User: The target is the archaeal nascent polypeptide-associated complex protein.

Target sequence: MKLGDRQARRMMERMGINMKEMPGVEEVIIRTAEKEIHIRNAAVSEVNAQGNRVFQVVGEVEEVARERKTFSDEDILLVQQQANVTREKAIAALEEAEGEVARAILKLTS

Starting nanobody, numbered sequentially rather than by an antibody scheme: QVQLVESGGGLVQAGDSLRLSCAASGRTSSILITAWFRQAPGKEREFVAAILLILGLTYYADSVRGRFTISKDNAKNTVNLRMNSLKSEDTAIYYCAAILPGFDARGKKWELYLYWGQGTQVTVSS

The predicted pose of the binder on its target:
């Protein structure tokens, strides 16, 4: 099938549909409560029509189980040391920060 | 690749209604736009109606606005054209068309793919 057709391009213009490539996209991540869908080497089209922005994504799809965010004893120790708090406070902050050490430290030192 | 098959054409009288269907097969999840065109004897192929599938937005030529309705049936993977209050000037071969975006193998140029059905005849007698 030949790429591009003058009739199709004119129709899209009449409909007010603007479509363009989104350059430089390396990965798209779709995150749900139970899983993440990672689309690598993604080619992304942005479609604008009547005030709506829609993205079409094509790439190498991988589903990754979304584990509950956890943290190690090393993470706990780092928070304890950097924020100068007890182990119990470090654990509570890490739980609230979903296992992100930097965020936990910021909460404890601000 | 996408294959399109039109159905529902026939001979009707002025004032009648008719429903055309466009069945898609192949890589149908990538179809962005499905449209109907028509070609009357001695005339160029002209736009009739289109639907942007992901948003359900519809577009019509002025000559059919208010008389024709384009819609999609996701369960059957078809796009339908309901034609009411048919006139003799609606006599034509009606073609389904599908537009899919794609990229070349090197990812450097975004392009559109256009696919056509073989057409279905609609004849409106006075």
């Amino acid at each position: 099938m030949k790429l591009g057709d003058r009739q199709a391009r004119r129709m899209m213009e009449r409909m007010g549909i603007n479509m363009k490539e989104m350059p430089g996209v390396e990965e798209v991540i779709i995150r749900t409560a139970e899983k993440e869908i990672h689309i690598r080497n993604a080619a992304v089209s942005e479609v604008n029509a009547q005030g709506n922005r829609v993205f079409q994504v094509v790439g190498e799809v991988e589903e990754v189980a979304r584990e509950r965010k956890t943290f190690s004893d090393e993470d706990i120790l780092l928070v304890q040391q950097q924020a100068n708090v007890t182990r119990e406070k470090a654990i509570a902050a890490l739980e609230e920060a979903e296992g992100e050490v930097a965020r936990a430290i910021l909460k404890l030192t601000s | 690749q996408v294959q399109l098959v039109e159905s529902g054409g026939g001979l009707v009288q002025a004032g009648d209604s008719l429903r055309l269907s466009c069945a898609a097969s192949g890589r149908t999840s990538s179809i962005l736009i499905t449209a109907w065109f028509r070609q009357a004897p001695g005339k160029e192929r002209e736009f009739v109606a289109a639907i942007l599938l992901i948003l359900g937005l519809t577009y019509y030529a002025d000559s059919v606005r208010g008389r024709f309705t384009i819609s999609k049936d996701n369960a059957k993977n078809t796009v339908n054209l309901r034609m009411n209050s048919l006139k003799s000037e609606d006599t034509a071969i009606y073609y389904c068309a599908a537009i899919l975006p794609g990229f070349d193998a090197r990812g450097k140029k975004w392009e559109l793919y256009l696919y056509w059905g073989q057409g279905t005849q609609v004849t409106v007698s006075s």

Reply: Every structure and binding outcome here is a computed prediction, with nothing measured in an assay.

User: Characterise the effect of L52V/I54V/K108R/Y113L on binding.

Reply: Neutral: predicted binding is about the same, so the starting design remains the reference. Shortening I54 in CDR2 removes its contact with the target's V54, and the other substituted residues reach the target faintly at most. The binder shifts, with its I33 trading target I17 for M19, so new contacts may offset lost ones.

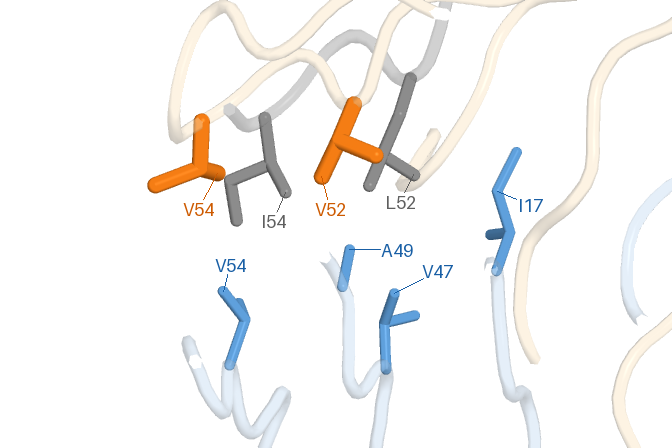
L52V and I54V near target I17, V47, A49 and V54, with old side chains gray, new ones orange and target residues blue. The close-ups each come from a single predicted structure, whose polar contacts are dashed; the text counts only contacts that most of the models share.

User: Would S30K/A35R/W110Y/E111N tighten or loosen the grip on the target?

Reply: Loosen it, by prediction, and no reliable bound arrangement emerges. In the reference, A35 lies against target M11, and W110 against target M19 and E21. A charged arginine beside methionine or a smaller ring at 110 could be costly, but neither is tested alone.

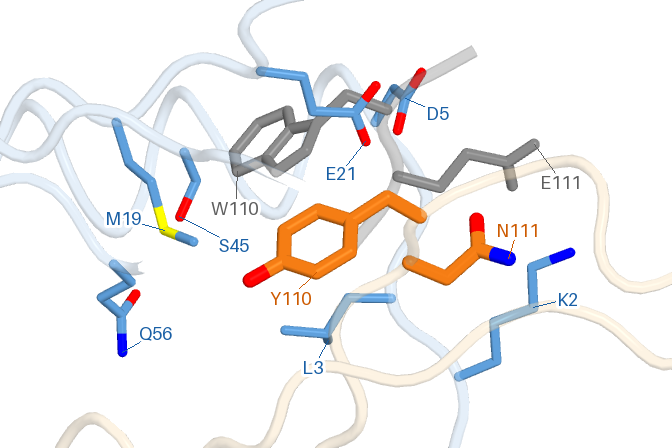
W110Y and E111N with target K2, L3, D5, M19, E21, S45 and Q56.

User: S30H/L32T/L57V/Y115D: keep or toss, binding-wise?

Reply: Either. Predicted binding hardly moves, and the reference stays. In CDR1, H30 reaches target V58 and makes a backbone hydrogen bond to Q56. T32 also bonds to that glutamine while retaining leucine's contact with target M19. These bonds bring no clear gain, perhaps because they only replace bonds to water.

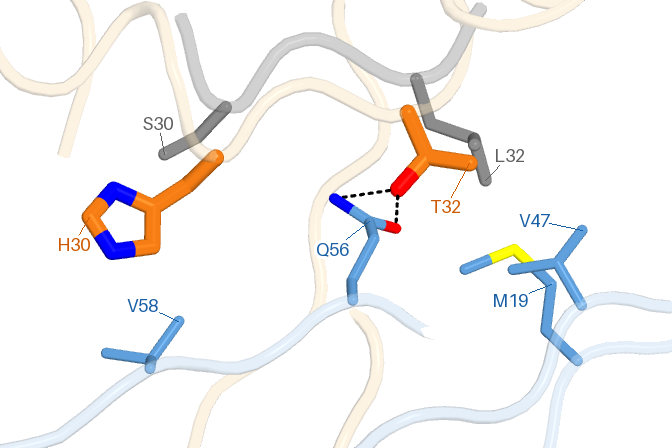
L32T and S30H with target M19, V47, Q56 and V58.

User: What would you expect from A50K?

Reply: Expect roughly unchanged binding, so it is not carried forward. The binder's A50 rests against target M15, whereas lysine hydrogen-bonds to that residue's backbone. The pose moves: framework F37 and F47 gain target M15, while CDR2's I54 loses target V54. It looks like an even trade.

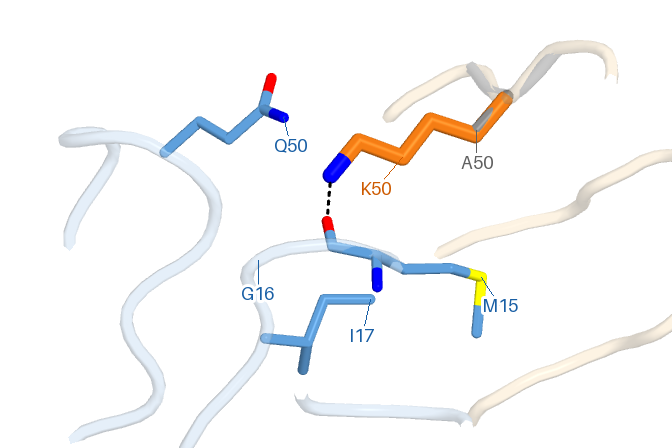
A50K with target M15, G16, I17 and Q50, the old binder laid onto the new pose.

User: Characterise the effect of F103Q.

Reply: Neutral: modelled binding is essentially unaltered, and the reference stands. F103 in CDR3 touches target E21 and A43, while glutamine finds no lasting partner. The binder's W110 picks up A43, which may explain why the ring is dispensable here.

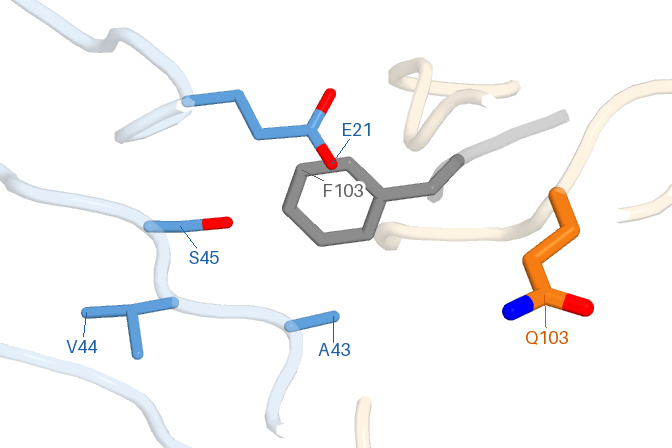
F103Q with target E21, A43, V44 and S45.

User: Would L57M/G107A tighten or loosen the grip?

Reply: Tighten it, the prediction says, making this the new reference. In CDR2, L57 touches target Q50, and the longer, flexible methionine reaches A49 as well. Position 107 has no steady contact either way, though alanine might stiffen CDR3, where W110 leaves target M19 and gains A43 and V44. Either substitution could be responsible.

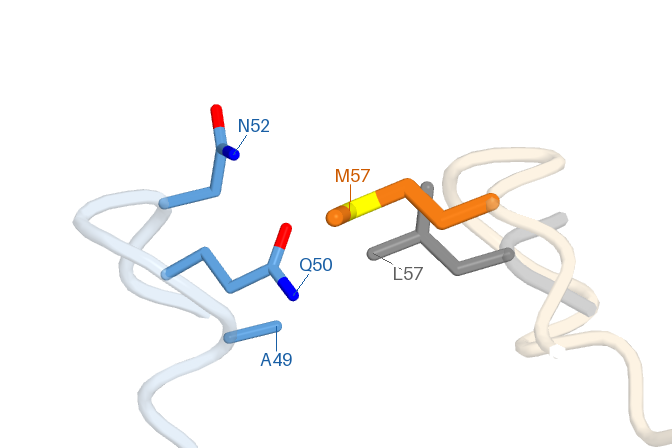
L57M with target A49, Q50 and N52.

User: L114P: keep or toss?

Reply: Toss; predicted binding worsens. L114 in CDR3 lies against target G4 and M11, but proline meets only D5. Nearby, the binder's L112 loses its backbone hydrogen bond to D5 and its contact with A8. Proline probably lacks the reach and constrains the backbone beside this target helix.

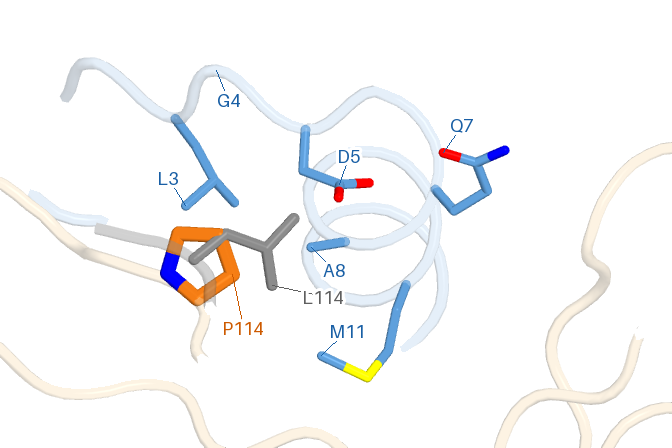
L114P with target L3, G4, D5, Q7, A8 and M11.

User: What would you expect from L112H?

Reply: Expect weaker binding, so leucine stays. L112 in CDR3 spans target A8, R9, M12 and M19. Histidine keeps the methionines and adds backbone bonding with target D5, but loses A8 and R9. A flat, polar ring seems to suit this greasy surface less well.

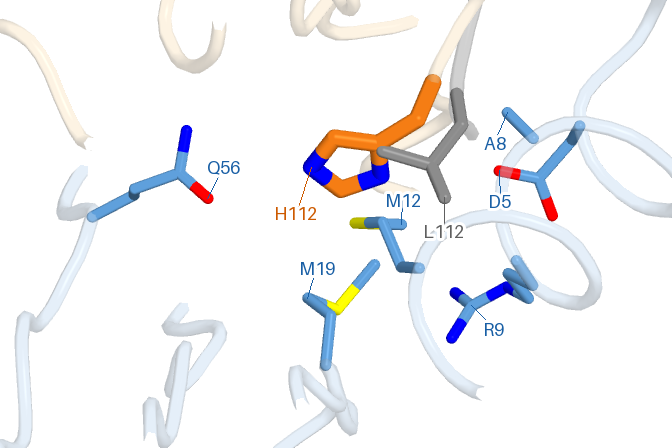
L112H with target D5, A8, R9, M12, M19 and Q56.

User: Characterise the effect of M57L/P101A/F103Y/A107G.

Reply: Unfavourable: predicted binding suffers, and the reference holds. This reverses L57M/G107A, and position 57 loses target A49 again. A101 only grazes target Q56, where proline sat firmly, and Y103 gives up target V58 while hydrogen-bonding to E21. The pose shifts, and the binder's W110 loses A43, V44 and its backbone bond to E21. The cause cannot be narrowed to one substitution.

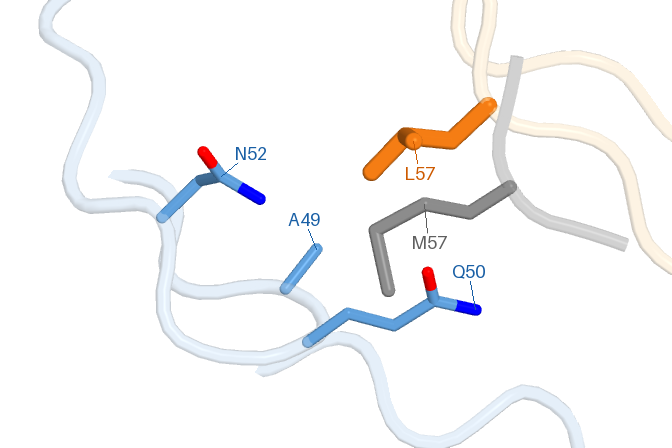
M57L with target A49, Q50 and N52.

User: Would Y59K/L112Q tighten or loosen the grip?

Reply: Loosen it, in the model, so both are dropped. Y59 in CDR2 covers target M15 and I17, while lysine keeps only M15. Q112 retains target M12 and M19 but loses A8, R9 and the bond to D5. Both put polar groups against nonpolar surface, a plausible shared cost.

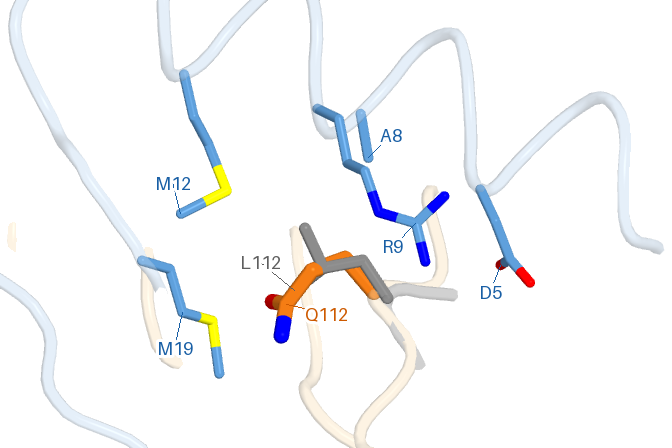
L112Q with target D5, A8, R9, M12 and M19.

User: L114I: keep or toss?

Reply: Toss; binding is predicted to weaken. Isoleucine touches target A8 instead of G4 and M11, and the binder's I99 loses A8. It is as hydrophobic as leucine but branches closer to the backbone, so shape probably matters. Like proline, it misses M11.

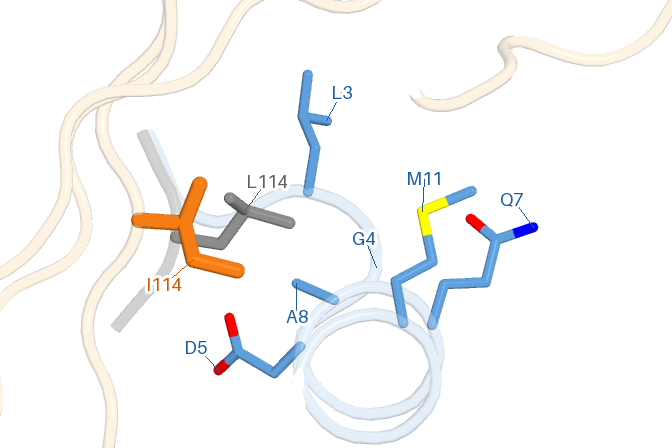
L114I with target L3, G4, D5, Q7, A8 and M11.

User: What would you expect from Y59L/I99L/K109I/L114I?

Reply: Expect much weaker binding; none is kept. L59 loses target I17 and only brushes M15. I99 in CDR3 contacts target A8, M11 and M12, whereas leucine keeps just M12. I114 again misses M11, and the binder's I33 loses M12 and M15. Thinner coverage of the helix's methionines probably explains the drop.

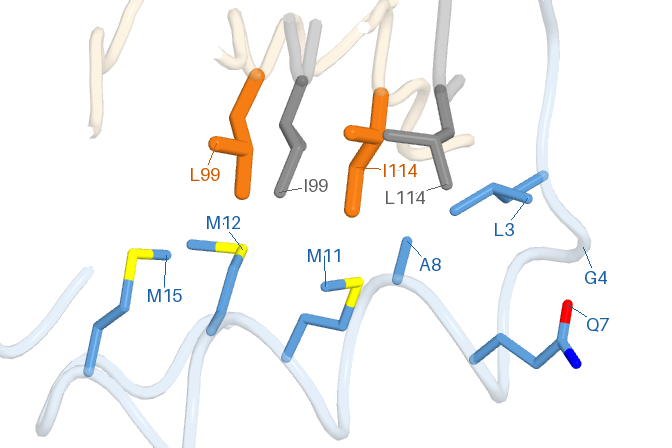
I99L and L114I with target L3, G4, Q7, A8, M11, M12 and M15.

User: Characterise the effect of P101L.

Reply: Favourable: predicted binding improves, and this becomes the reference. P101 in CDR3 touches target Q56. Leucine keeps that contact and extends to M19, while the binder's L32 gains target V47. The longer nonpolar side chain likely fills space against the target's strands that proline leaves open.

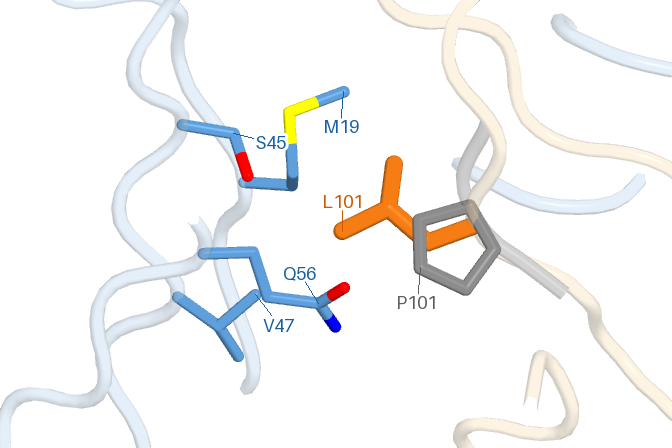
P101L with target M19, S45, V47 and Q56.

User: Would L112I tighten or loosen the grip?

Reply: Neither, likely: predicted binding is similar, and leucine stays. Isoleucine keeps target R9 and M19 but gives up M12 and D5, including the hydrogen bond. That bond therefore looks dispensable. Unlike histidine and glutamine, isoleucine preserves both the aliphatic character and the R9 contact, which may matter more.

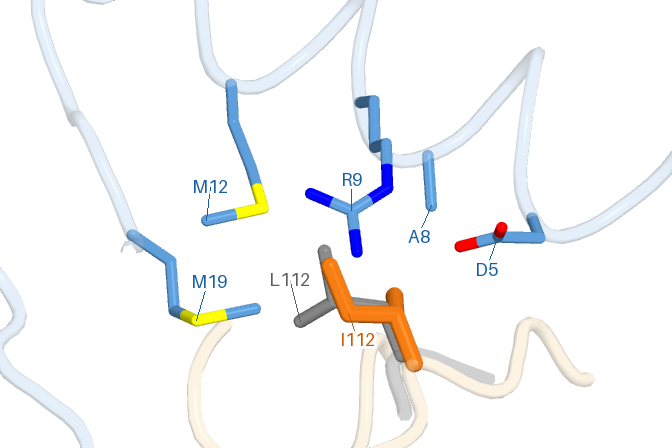
L112I with target D5, A8, R9, M12 and M19.

User: R106E: keep or toss?

Reply: Either. Computed binding is unaffected, so the reference stays. Neither side chain at this CDR3 position contacts the target steadily, which is presumably why reversing the charge matters so little.

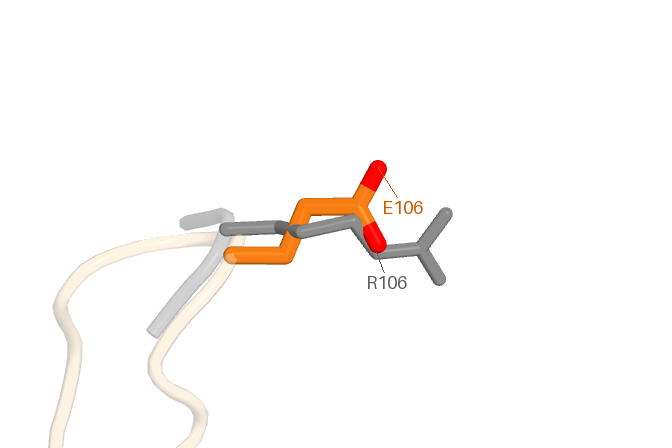
R106E, with no target residue close enough to be drawn.

User: What would you expect from T58K/Y113S?

Reply: Expect about the same binding, leaving the reference in place. Binder position 58 stays off the interface. Serine at 113 meets target K2, where tyrosine had no steady partner, and neighbouring L114 gains target A8 and a backbone-to-backbone hydrogen bond with L3. The binder's I99 loses A8, however, and the added contacts yield no clear benefit.

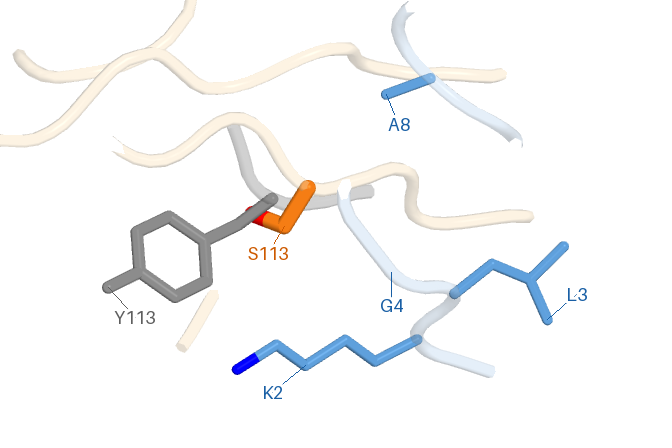
Y113S with target K2, L3, G4 and A8.

User: Characterise the effect of L32Q/I33E/A50L/L55F.

Reply: Strongly unfavourable: predicted binding suffers badly, with no trustworthy pose, so all are discarded. In the reference, L32 touches target M12 and V47, and I33 touches M12, M15 and I17. Glutamine and charged glutamate probably suit that oily patch poorly. Added bulk at binder positions 50 and 55 might also crowd target M15, N52 and V54.

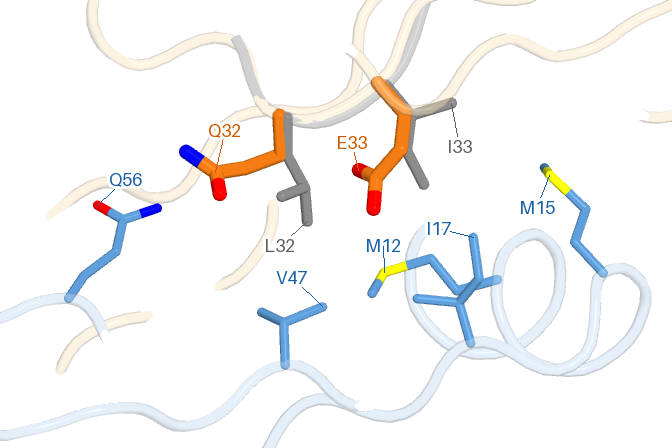
I33E and L32Q with target M12, M15, I17, V47 and Q56, the variant laid onto the earlier design's pose.

User: Would E111D/L112F tighten or loosen the grip?

Reply: Loosen it greatly, by prediction, so the reference stands. D111 preserves glutamate's salt bridge to target K2 but sits near the like charge of target D5. F112 loses target D5 and R9, and the binder's L32 and L114 lose hydrophobic contacts too. Repulsion, an oversized ring or both could be responsible.

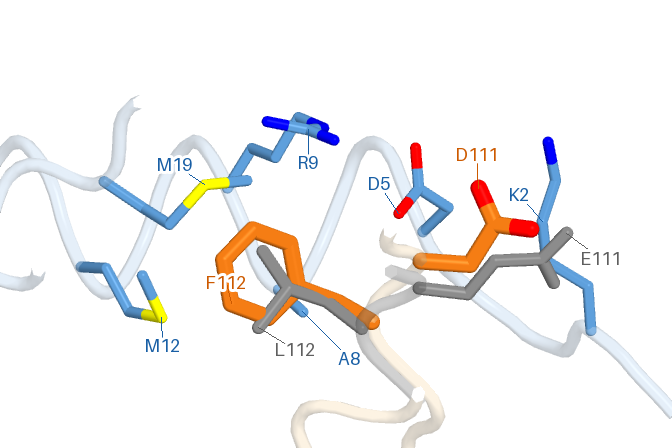
L112F and E111D with target K2, D5, A8, R9, M12 and M19.

User: I33L/G56N/F103Y/Y113S: keep or toss?

Reply: Keep; predicted binding improves, giving a new reference. L33 retains target M15 but loses M12 and I17, N56 has no steady partner, and Y103 touches target A43 and V58 as phenylalanine did. S113 again meets target K2, with L114 bonding to the backbone of L3. Those contacts also appear in T58K/Y113S without a gain, so they do not fully explain this one.

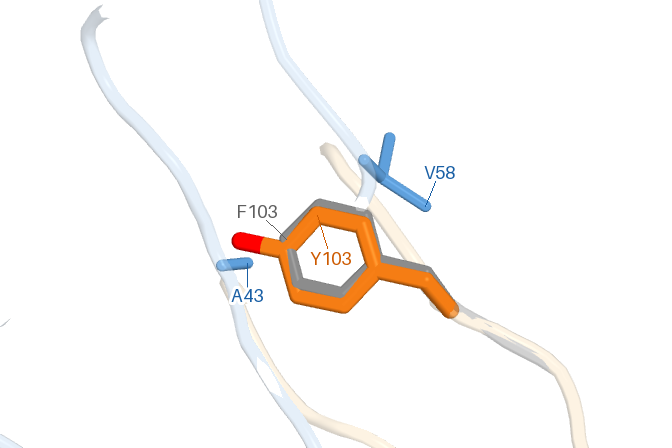
F103Y with target A43 and V58.

User: Which design is best overall, and what does this target want?

Reply: That last design, carrying I33L/G56N/L57M/P101L/F103Y/G107A/Y113S. It is predicted to bind far better than the start, with a confidently modelled interface.

Its sequence: QVQLVESGGGLVQAGDSLRLSCAASGRTSSILLTAWFRQAPGKEREFVAAILLILNMTYYADSVRGRFTISKDNAKNTVNLRMNSLKSEDTAIYYCAAILLGYDARAKKWELSLYWGQGTQVTVSS

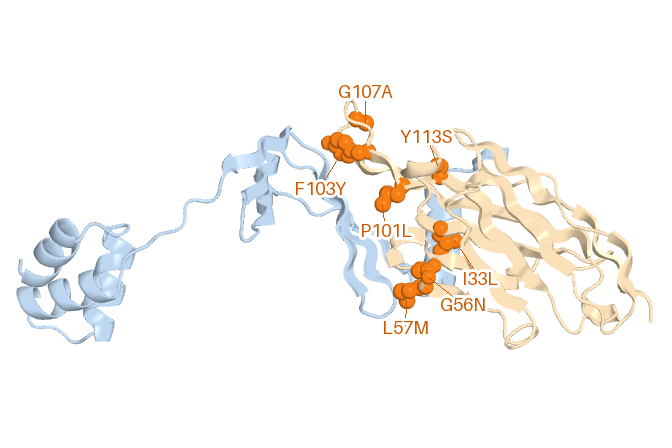
The final complex, with the target pale blue, the binder pale orange and side chains that differ from the start as orange spheres.

The predictions favour nonpolar coverage of the target's helix at A8, M11, M12 and M15, supplied by binder L32, L33, F37, F47, A50, I99, L112 and L114. Shape counts: position 114 prefers leucine to isoleucine or proline, and 112 accepts leucine or isoleucine.

Along the target's strands, they favour leucine at binder 101 reaching M19, the broad ring of W110 across E21, A43, V44 and S45, and Y59 against I17. Methionine at 57 reaches target A49 and Q50, though its benefit is not isolated. Binder residues 113 to 116 line the target's N-terminus, with backbone bonds to M1 and L3.

They disfavour polar or aromatic replacements at 112 and, less certainly, polar or charged residues at 32 and 33 together, or a shorter acid at 111 near target D5. Extra hydrogen bonds do not reliably improve predicted binding, so close nonpolar fit looks like the better guide.